The target is acylphosphatase from Mycobacteroides abscessus, and the starting design is a nanobody of 113 residues.

Target sequence: MSPEVRLSAWVHGHVQGVGFRWWVRSRALELGLTGYAANTRDGRVHVVARGTQVACEQLLATLNGGETPGRVDLVVDSWHEPGEPISGFSER

Starting design: DVQLVESGGGLVQPGGSLRLSCAASESIARFYSMAWYRQGPGEQRELVAVINTRGGTKYADSVKGRFTISRDNAKNMVYLLMSNLRPEDTAVYYCNRYDEEPWGQGTQVTVSS

Co-folded model of the target and the binder:
Amino acid sequence: MSPEVRLSAWVHGHVQGVGFRWWVRSRALELGLTGYAANTRDGRVHVVARGTQVACEQLLATLNGGETPGRVDLVVDSWHEPGEPISGFSER
Amino acid sequence: DVQLVESGGGLVQPGGSLRLSCAASESIARFYSMAWYRQGPGEQRELVAVINTRGGTKYADSVKGRFTISRDNAKNMVYLLMSNLRPEDTAVYYCNRYDEEPWGQGTQVTVSS
């Protein structure tokens, strides 16, 4: 069984108030990922995704792919051990 | 676990240059976006530059055009090349995994005549 990983991605750009979190959730669910997308006070979106490395990499590529709502300027990614299981994929 | 050791600080005249180095344990640099922060006297720590796992960068407005962050994943190193230094760049500089514990001791940069 392939071990799972956790992707933590901080998304800089014009990404709040534009449907970005809903869009990320939709893509994550299609990839079978769990986690969340959350607005921060300073205008970023924090995306946490748990699943296989391939699925998390596909989500990261999608964040950079130019098809998101709004405008993504930079994705600051970090990769971690999976941690506690997460149920579903939610917006915050 | 992850250990980060900053070096390369020192005393430099205005207009001068320094290169800070950050040695990361093992190959963690390619798994983490890495950042430089600084803290001046009596100030809160502030983000100076960030480099993601793919080499993308972002800078604070106050250093844009003067500082360059880079990484060498083969050596597990992160660098901050600082050019045209000003007295207001005086601070302790910290390398970090984008605002995550633990923080290192930092390296002091002092820009003074």

Every structure here is modelled, and every verdict on binding is a prediction drawn from the model rather than a measurement. Residues are numbered sequentially along each chain, not by an antibody scheme.

The nanobody sits against the target's β-strands. Its CDR1 residues F31, Y32 and S33 follow the target strand from V76 to H80, with F31 and S33 pairing backbone to backbone. From CDR2, V50, N52 and T53 meet target V75 to D77, while K58 rests on target H12. From CDR3, Y98 reaches target W10, H12, R44 and V76. Each design is made from the running best and compared with it.

## Design 1

Q: Binder S33, in CDR1, packs on target V76 and hydrogen-bonds to the backbone and side chain of D77. Does S33→D improve or worsen predicted binding?

A: It worsens it greatly, and the starting design stays. The model cannot place this variant with confidence. Aspartate probably suits the spot poorly because it replaces a hydrogen-bond donor with a negative charge beside the target's own aspartate.

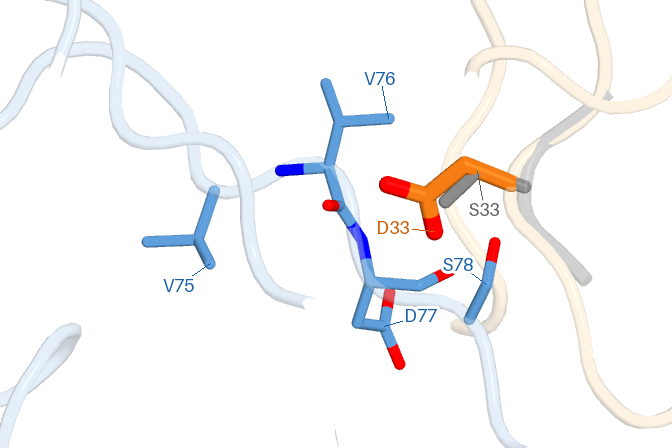
S33→D is laid onto the earlier pose near target V76 and D77, with the old side chain gray, the new one orange and target residues blue. Here and below, any dashes link polar atoms that lie close in one sampled model; the description keeps to bonds found in a majority of the models.

## Design 2

Q: In CDR3, binder Y98 packs on target W10 and V76 and hydrogen-bonds to H12 and R44, while binder E100 only grazes target H80. What is the net effect of Y98→R/E100→G?

A: A large predicted loss, with no reliable pose. Arginine gives up the aromatic ring and may be repelled by target R44, though the glycine could also contribute by loosening the loop.

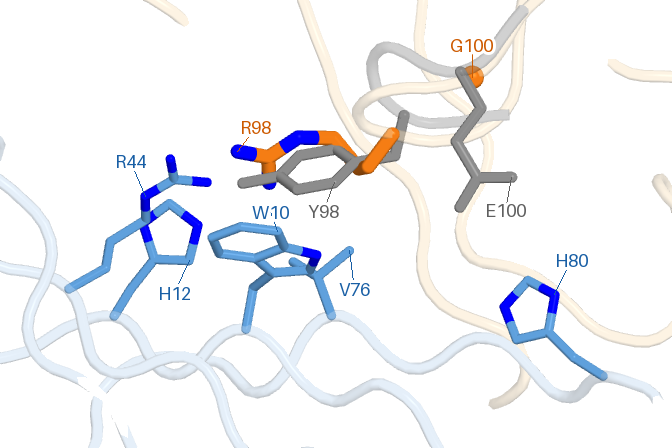
Y98→R/E100→G is laid onto the earlier pose near target W10, H12, R44, V76 and H80.

## Design 3

Q: Binder T53, in CDR2, packs on target D77 and hydrogen-bonds to it through both backbone and side chain. What would you anticipate from T53→I?

A: A steep decline in predicted binding. Isoleucine still packs on D77, but its position no longer supplies hydrogen bonds. CDR1 also loses packing on target W79 and S78, and binder S33 loses its bond to the D77 side chain. A larger, nonpolar group seems a poor partner for this carboxylate.

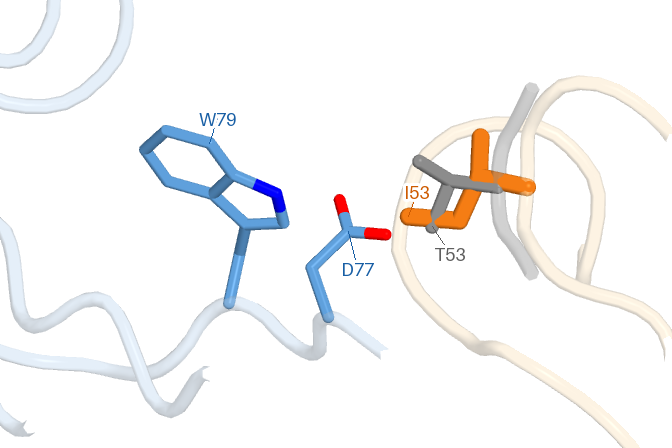
T53→I is shown with target D77 and W79.

## Design 4

Q: Binder K58, at the end of CDR2, packs on target H12. Would K58→L hurt how the nanobody sticks?

A: No, it is predicted to help, and it is carried into a new running best. Leucine keeps the H12 contact and adds target L74. Its branched, uncharged side chain probably covers this partly hydrophobic patch better than lysine does.

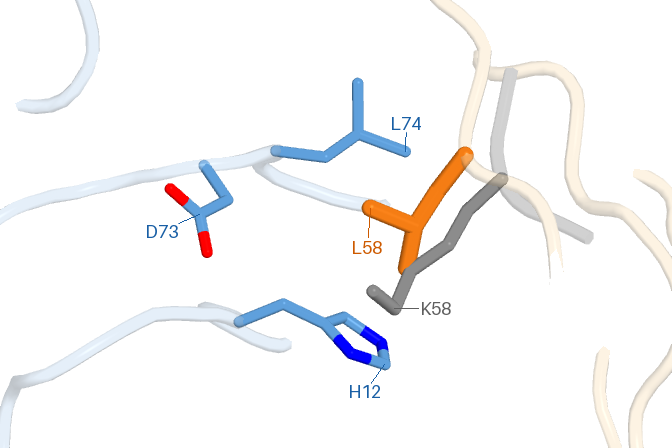
K58→L is shown with target H12, D73 and L74.

## Design 5

Q: In the running best, neither binder A29 in CDR1 nor E100 in CDR3 has a steady target contact. Is A29→L/E100→D at least as good?

A: Yes, it surpasses the running best in predicted binding, and both substitutions are kept. Neither new residue steadily touches the target. Elsewhere, binder D99 gains packing on target W10, while binder S33 loses its bond to the D77 side chain. These shifts do not clearly explain the gain, and neither substitution can be credited alone.

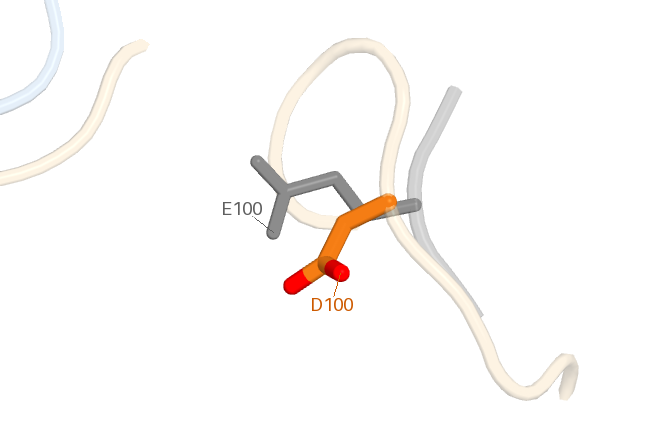
E100→D is shown with no target residue close enough to draw.

## Design 6

Q: Binder I28, in CDR1, makes no lasting contact with the target. Does I28→N improve or worsen binding?

A: Neither; the prediction looks neutral, so the running best stays. Asparagine makes no lasting contact either, which probably explains why trading a hydrophobic side chain for a polar one matters so little.

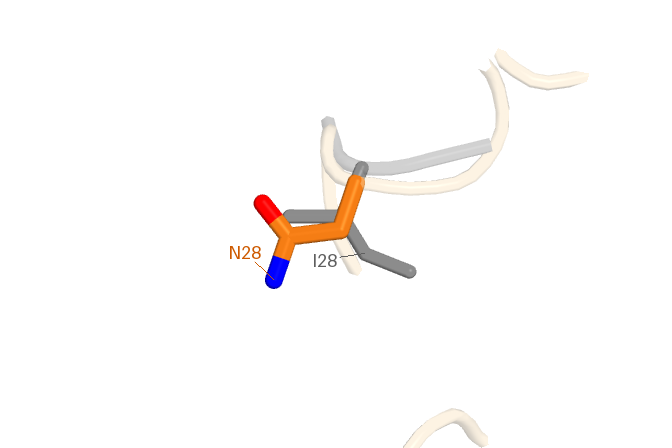
I28→N is shown with no target residue within drawing range.

## Design 7

Q: Binder T53 hydrogen-bonds to target D77, and its CDR2 neighbour R54 brushes target N64. What is the net effect of T53→R/R54→F?

A: A large loss in predicted binding. R53 forms a salt bridge with D77, and F54 skims target L60 and D77. Binder V50 and Y98 add packing on target L74 and H12, but threonine's hydrogen bonds go, as does CDR1's hold on target W79 and H80. The bulkier pair may push the nanobody off that end of the strand, at a cost the salt bridge cannot repay.

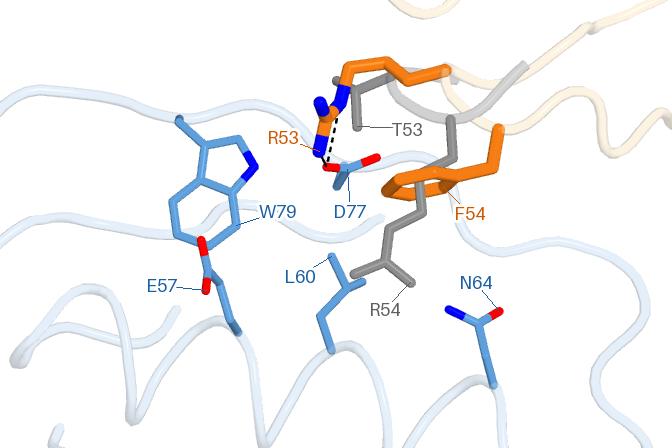
T53→R/R54→F is shown with target L60, N64, D77 and W79.

## Design 8

Q: Binder N52, in CDR2, hydrogen-bonds to the backbone of target V75. What would you anticipate from N52→F?

A: A sharp predicted decline, and the model settles on no convincing pose. Phenylalanine's side chain cannot make that hydrogen bond, and its ring may be too large to lie so close to the strand.

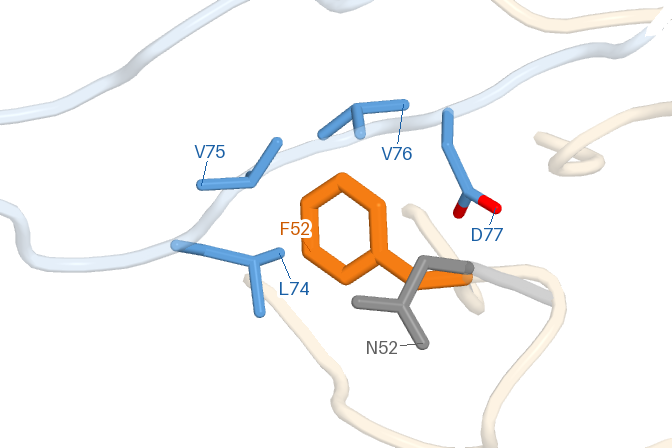
N52→F is laid onto the earlier pose beside target L74 to D77.

## Design 9

Q: Binder D99, in CDR3, packs on target W10. Would D99→S hurt binding?

A: No, it is predicted to have no real effect, and it is not kept. Serine packs on W10 too, suggesting that aspartate's charge contributes little here.

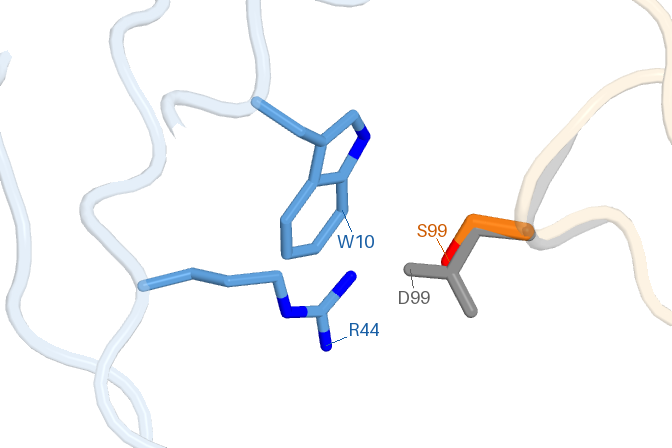
D99→S is shown with target W10 and R44.

## Design 10

Q: In CDR2, binder T53 bonds to and packs on target D77, while binder T57 hardly reaches target L74. Does T53→S/T57→F at least match the running best?

A: No, it is predicted to fall far short, with no dependable pose. Serine keeps a hydroxyl but lacks threonine's methyl group, which may help position it. The bulky F57 could equally be responsible, and this design cannot separate them.

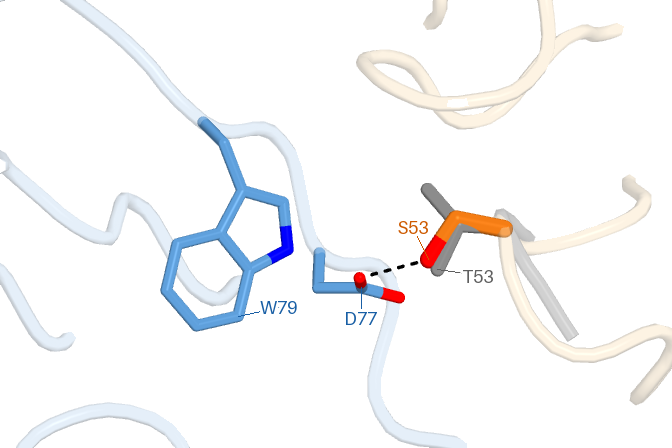
T53→S is shown with target D77 and W79.

## Design 11

Q: Binder S33 now packs on target V76, pairs with the D77 backbone and bonds through its own backbone to S78. Binder R54 grazes target N64. Does S33→N/R54→Q improve or worsen binding?

A: It worsens predicted binding and is dropped. N33 keeps V76 and a bond to the D77 backbone but loses the backbone pairing and the S78 bond, while Q54 just brushes D77. CDR1 also lets go of target W79 and H80. Gains elsewhere, including a salt bridge from binder D99 to target R44, do not compensate. Asparagine may be too large for close strand pairing, though Q54 could contribute.

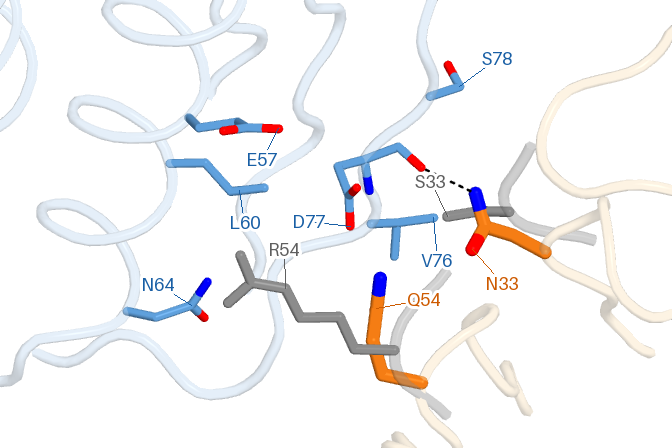
S33→N/R54→Q is shown with target N64, V76, D77 and S78.

## Design 12

Q: Binder T53 holds target D77, and binder D99 lies against target W10. What is the net effect of T53→A/D99→S?

A: A heavy predicted loss, with no trustworthy pose. Since D99→S alone is neutral on this same running best, alanine is the likely cause. It has no hydroxyl to offer D77 and less surface to pack against it.

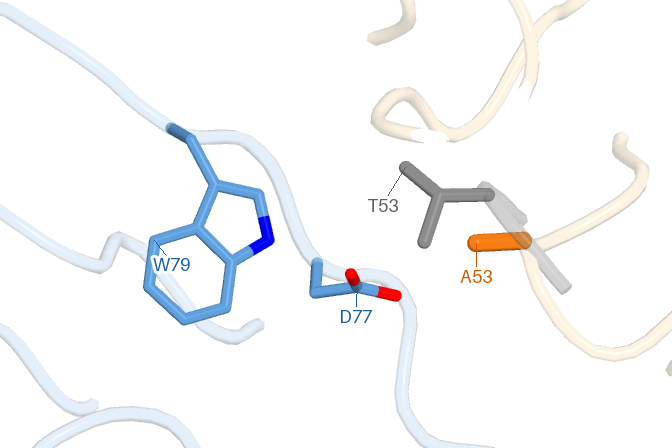
T53→A is shown with target D77 and W79.

## Design 13

Q: Binder S33 lies along target V76 to S78, and binder D99 touches target W10. What would you anticipate from S33→N/D99→Y?

A: A decline in predicted binding. Y99 packs on target R44 instead of W10, and new contacts include a salt bridge from binder R54 to target D77. But N33 again loses the backbone pairing, and CDR1 again releases target W79 and H80. The repeat with a different partner substitution points toward asparagine, without isolating it.

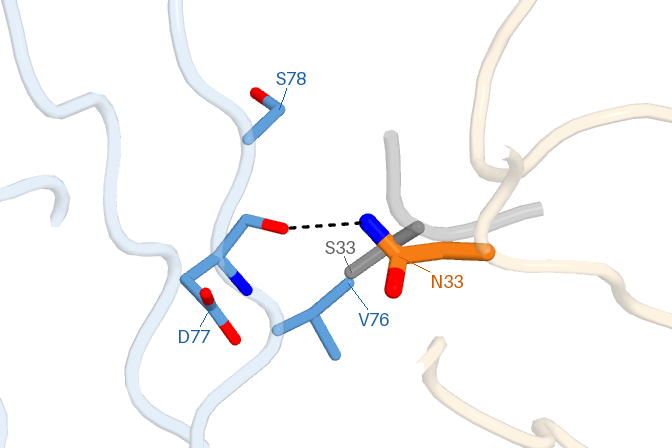
S33→N is shown with target V76, D77 and S78.

## Design 14

Q: Binder F31, in CDR1, packs on target W79 and pairs with its backbone. Would F31→R hurt binding?

A: No, little change is expected, and the running best stays. Arginine loses the packing but keeps the backbone bond. Binder Y32 and S33 regain contacts with target S78 and D77, while binder D99 leaves target W10. The backbone at position 31 seems to matter more than the ring.

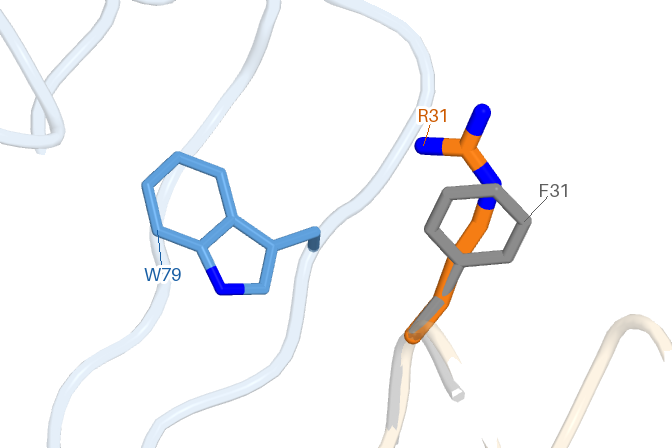
F31→R is shown with target W79.

## Design 15

Q: Binder I28 has no steady target contact, and binder D99 packs on target W10. Is I28→N/D99→E at least as good as the running best?

A: Yes, it is predicted to surpass it, and both substitutions are carried forward. E99 keeps the W10 packing and adds a salt bridge with target R44, while N28 stays clear of the target. Because I28→N alone is neutral, glutamate probably supplies the gain, its extra methylene bringing the charge within reach of R44.

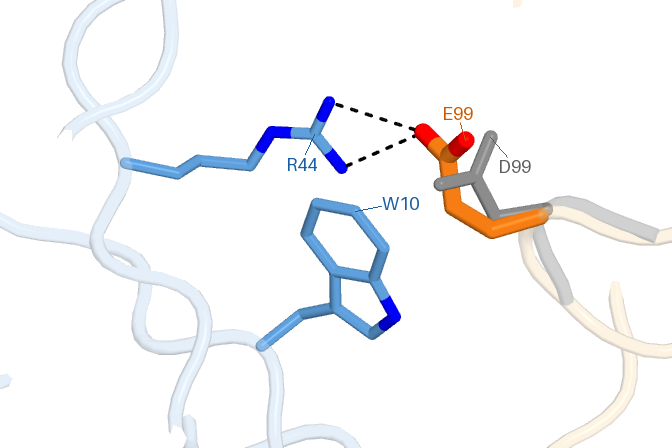
D99→E is shown with target W10 and R44.

## Design 16

Q: Binder S33 pairs with the target strand at D77, and binder Y98 contacts target W10, H12, R44 and V76. Does S33→D/Y98→T improve or worsen binding?

A: It worsens the prediction greatly, and no clear pose emerges. S33→D alone has the same effect on the starting design, so it may suffice here. Threonine is probably too short to replace tyrosine, but its share is unknown.

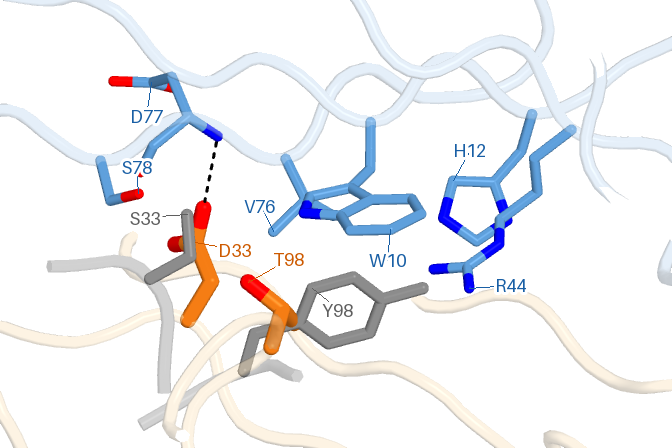
S33→D/Y98→T is laid onto the earlier pose near target W10, H12, R44, V76 and D77.

## Design 17

Q: In CDR2, binder G56 just skirts target L74, while binder L58 packs on target H12 and L74. What is the net effect of G56→D/L58→V?

A: A net loss in predicted binding, so neither is kept. Both new residues pack on L74, but the H12 contact at position 58 disappears. Valine may be too short to span the patch, and aspartate may sit poorly against a leucine.

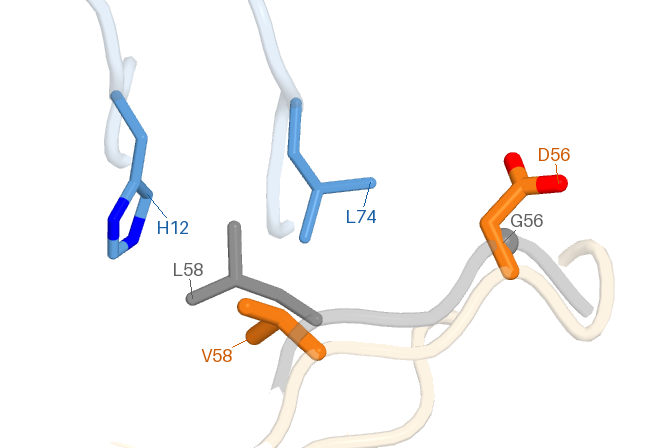
G56→D/L58→V is shown with target H12 and L74.

## The overall best

Design 15 is the overall best, carrying I28→N/A29→L/K58→L/D99→E/E100→D. Its predicted binding is far better than that of the starting design, and its interface is modelled with confidence.

Final design: DVQLVESGGGLVQPGGSLRLSCAASESNLRFYSMAWYRQGPGEQRELVAVINTRGGTLYADSVKGRFTISRDNAKNMVYLLMSNLRPEDTAVYYCNRYEDEPWGQGTQVTVSS

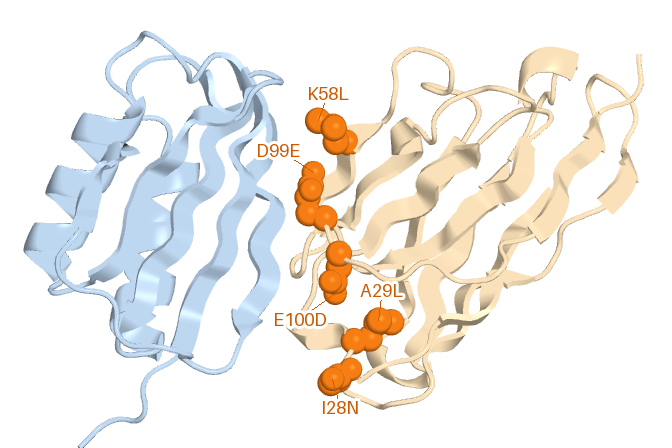
The whole final complex shows the target in pale blue, the binder in pale orange and side chains that differ from the start as orange spheres.

## What this target wants

The predictions favor a binder that lies closely along the target strand from V75 to H80, keeping backbone bonds at binder positions 31 and 33. Position 31 tolerates arginine as well as phenylalanine, but position 33 appears to need a small, neutral serine. Binder N52 supplies an amide for the target V75 backbone, and T53 a compact, hydroxyl-bearing partner for target D77. Every design that replaces S33, N52 or T53 is predicted to bind worse, though several carry another substitution.

Beside that strand, the predictions favor leucine at binder position 58 to span target H12 and L74, and glutamate at 99 to reach target R44. Tyrosine at 98 offers a ring for target W10 and V76 and hydrogen bonds to H12 and R44, although it is never changed alone.

The models argue against a negative charge at binder position 33, bulk at 52 or 53, and loss of the hydroxyl at 53. They also discourage gaining a salt bridge at the expense of backbone pairing with the target strand.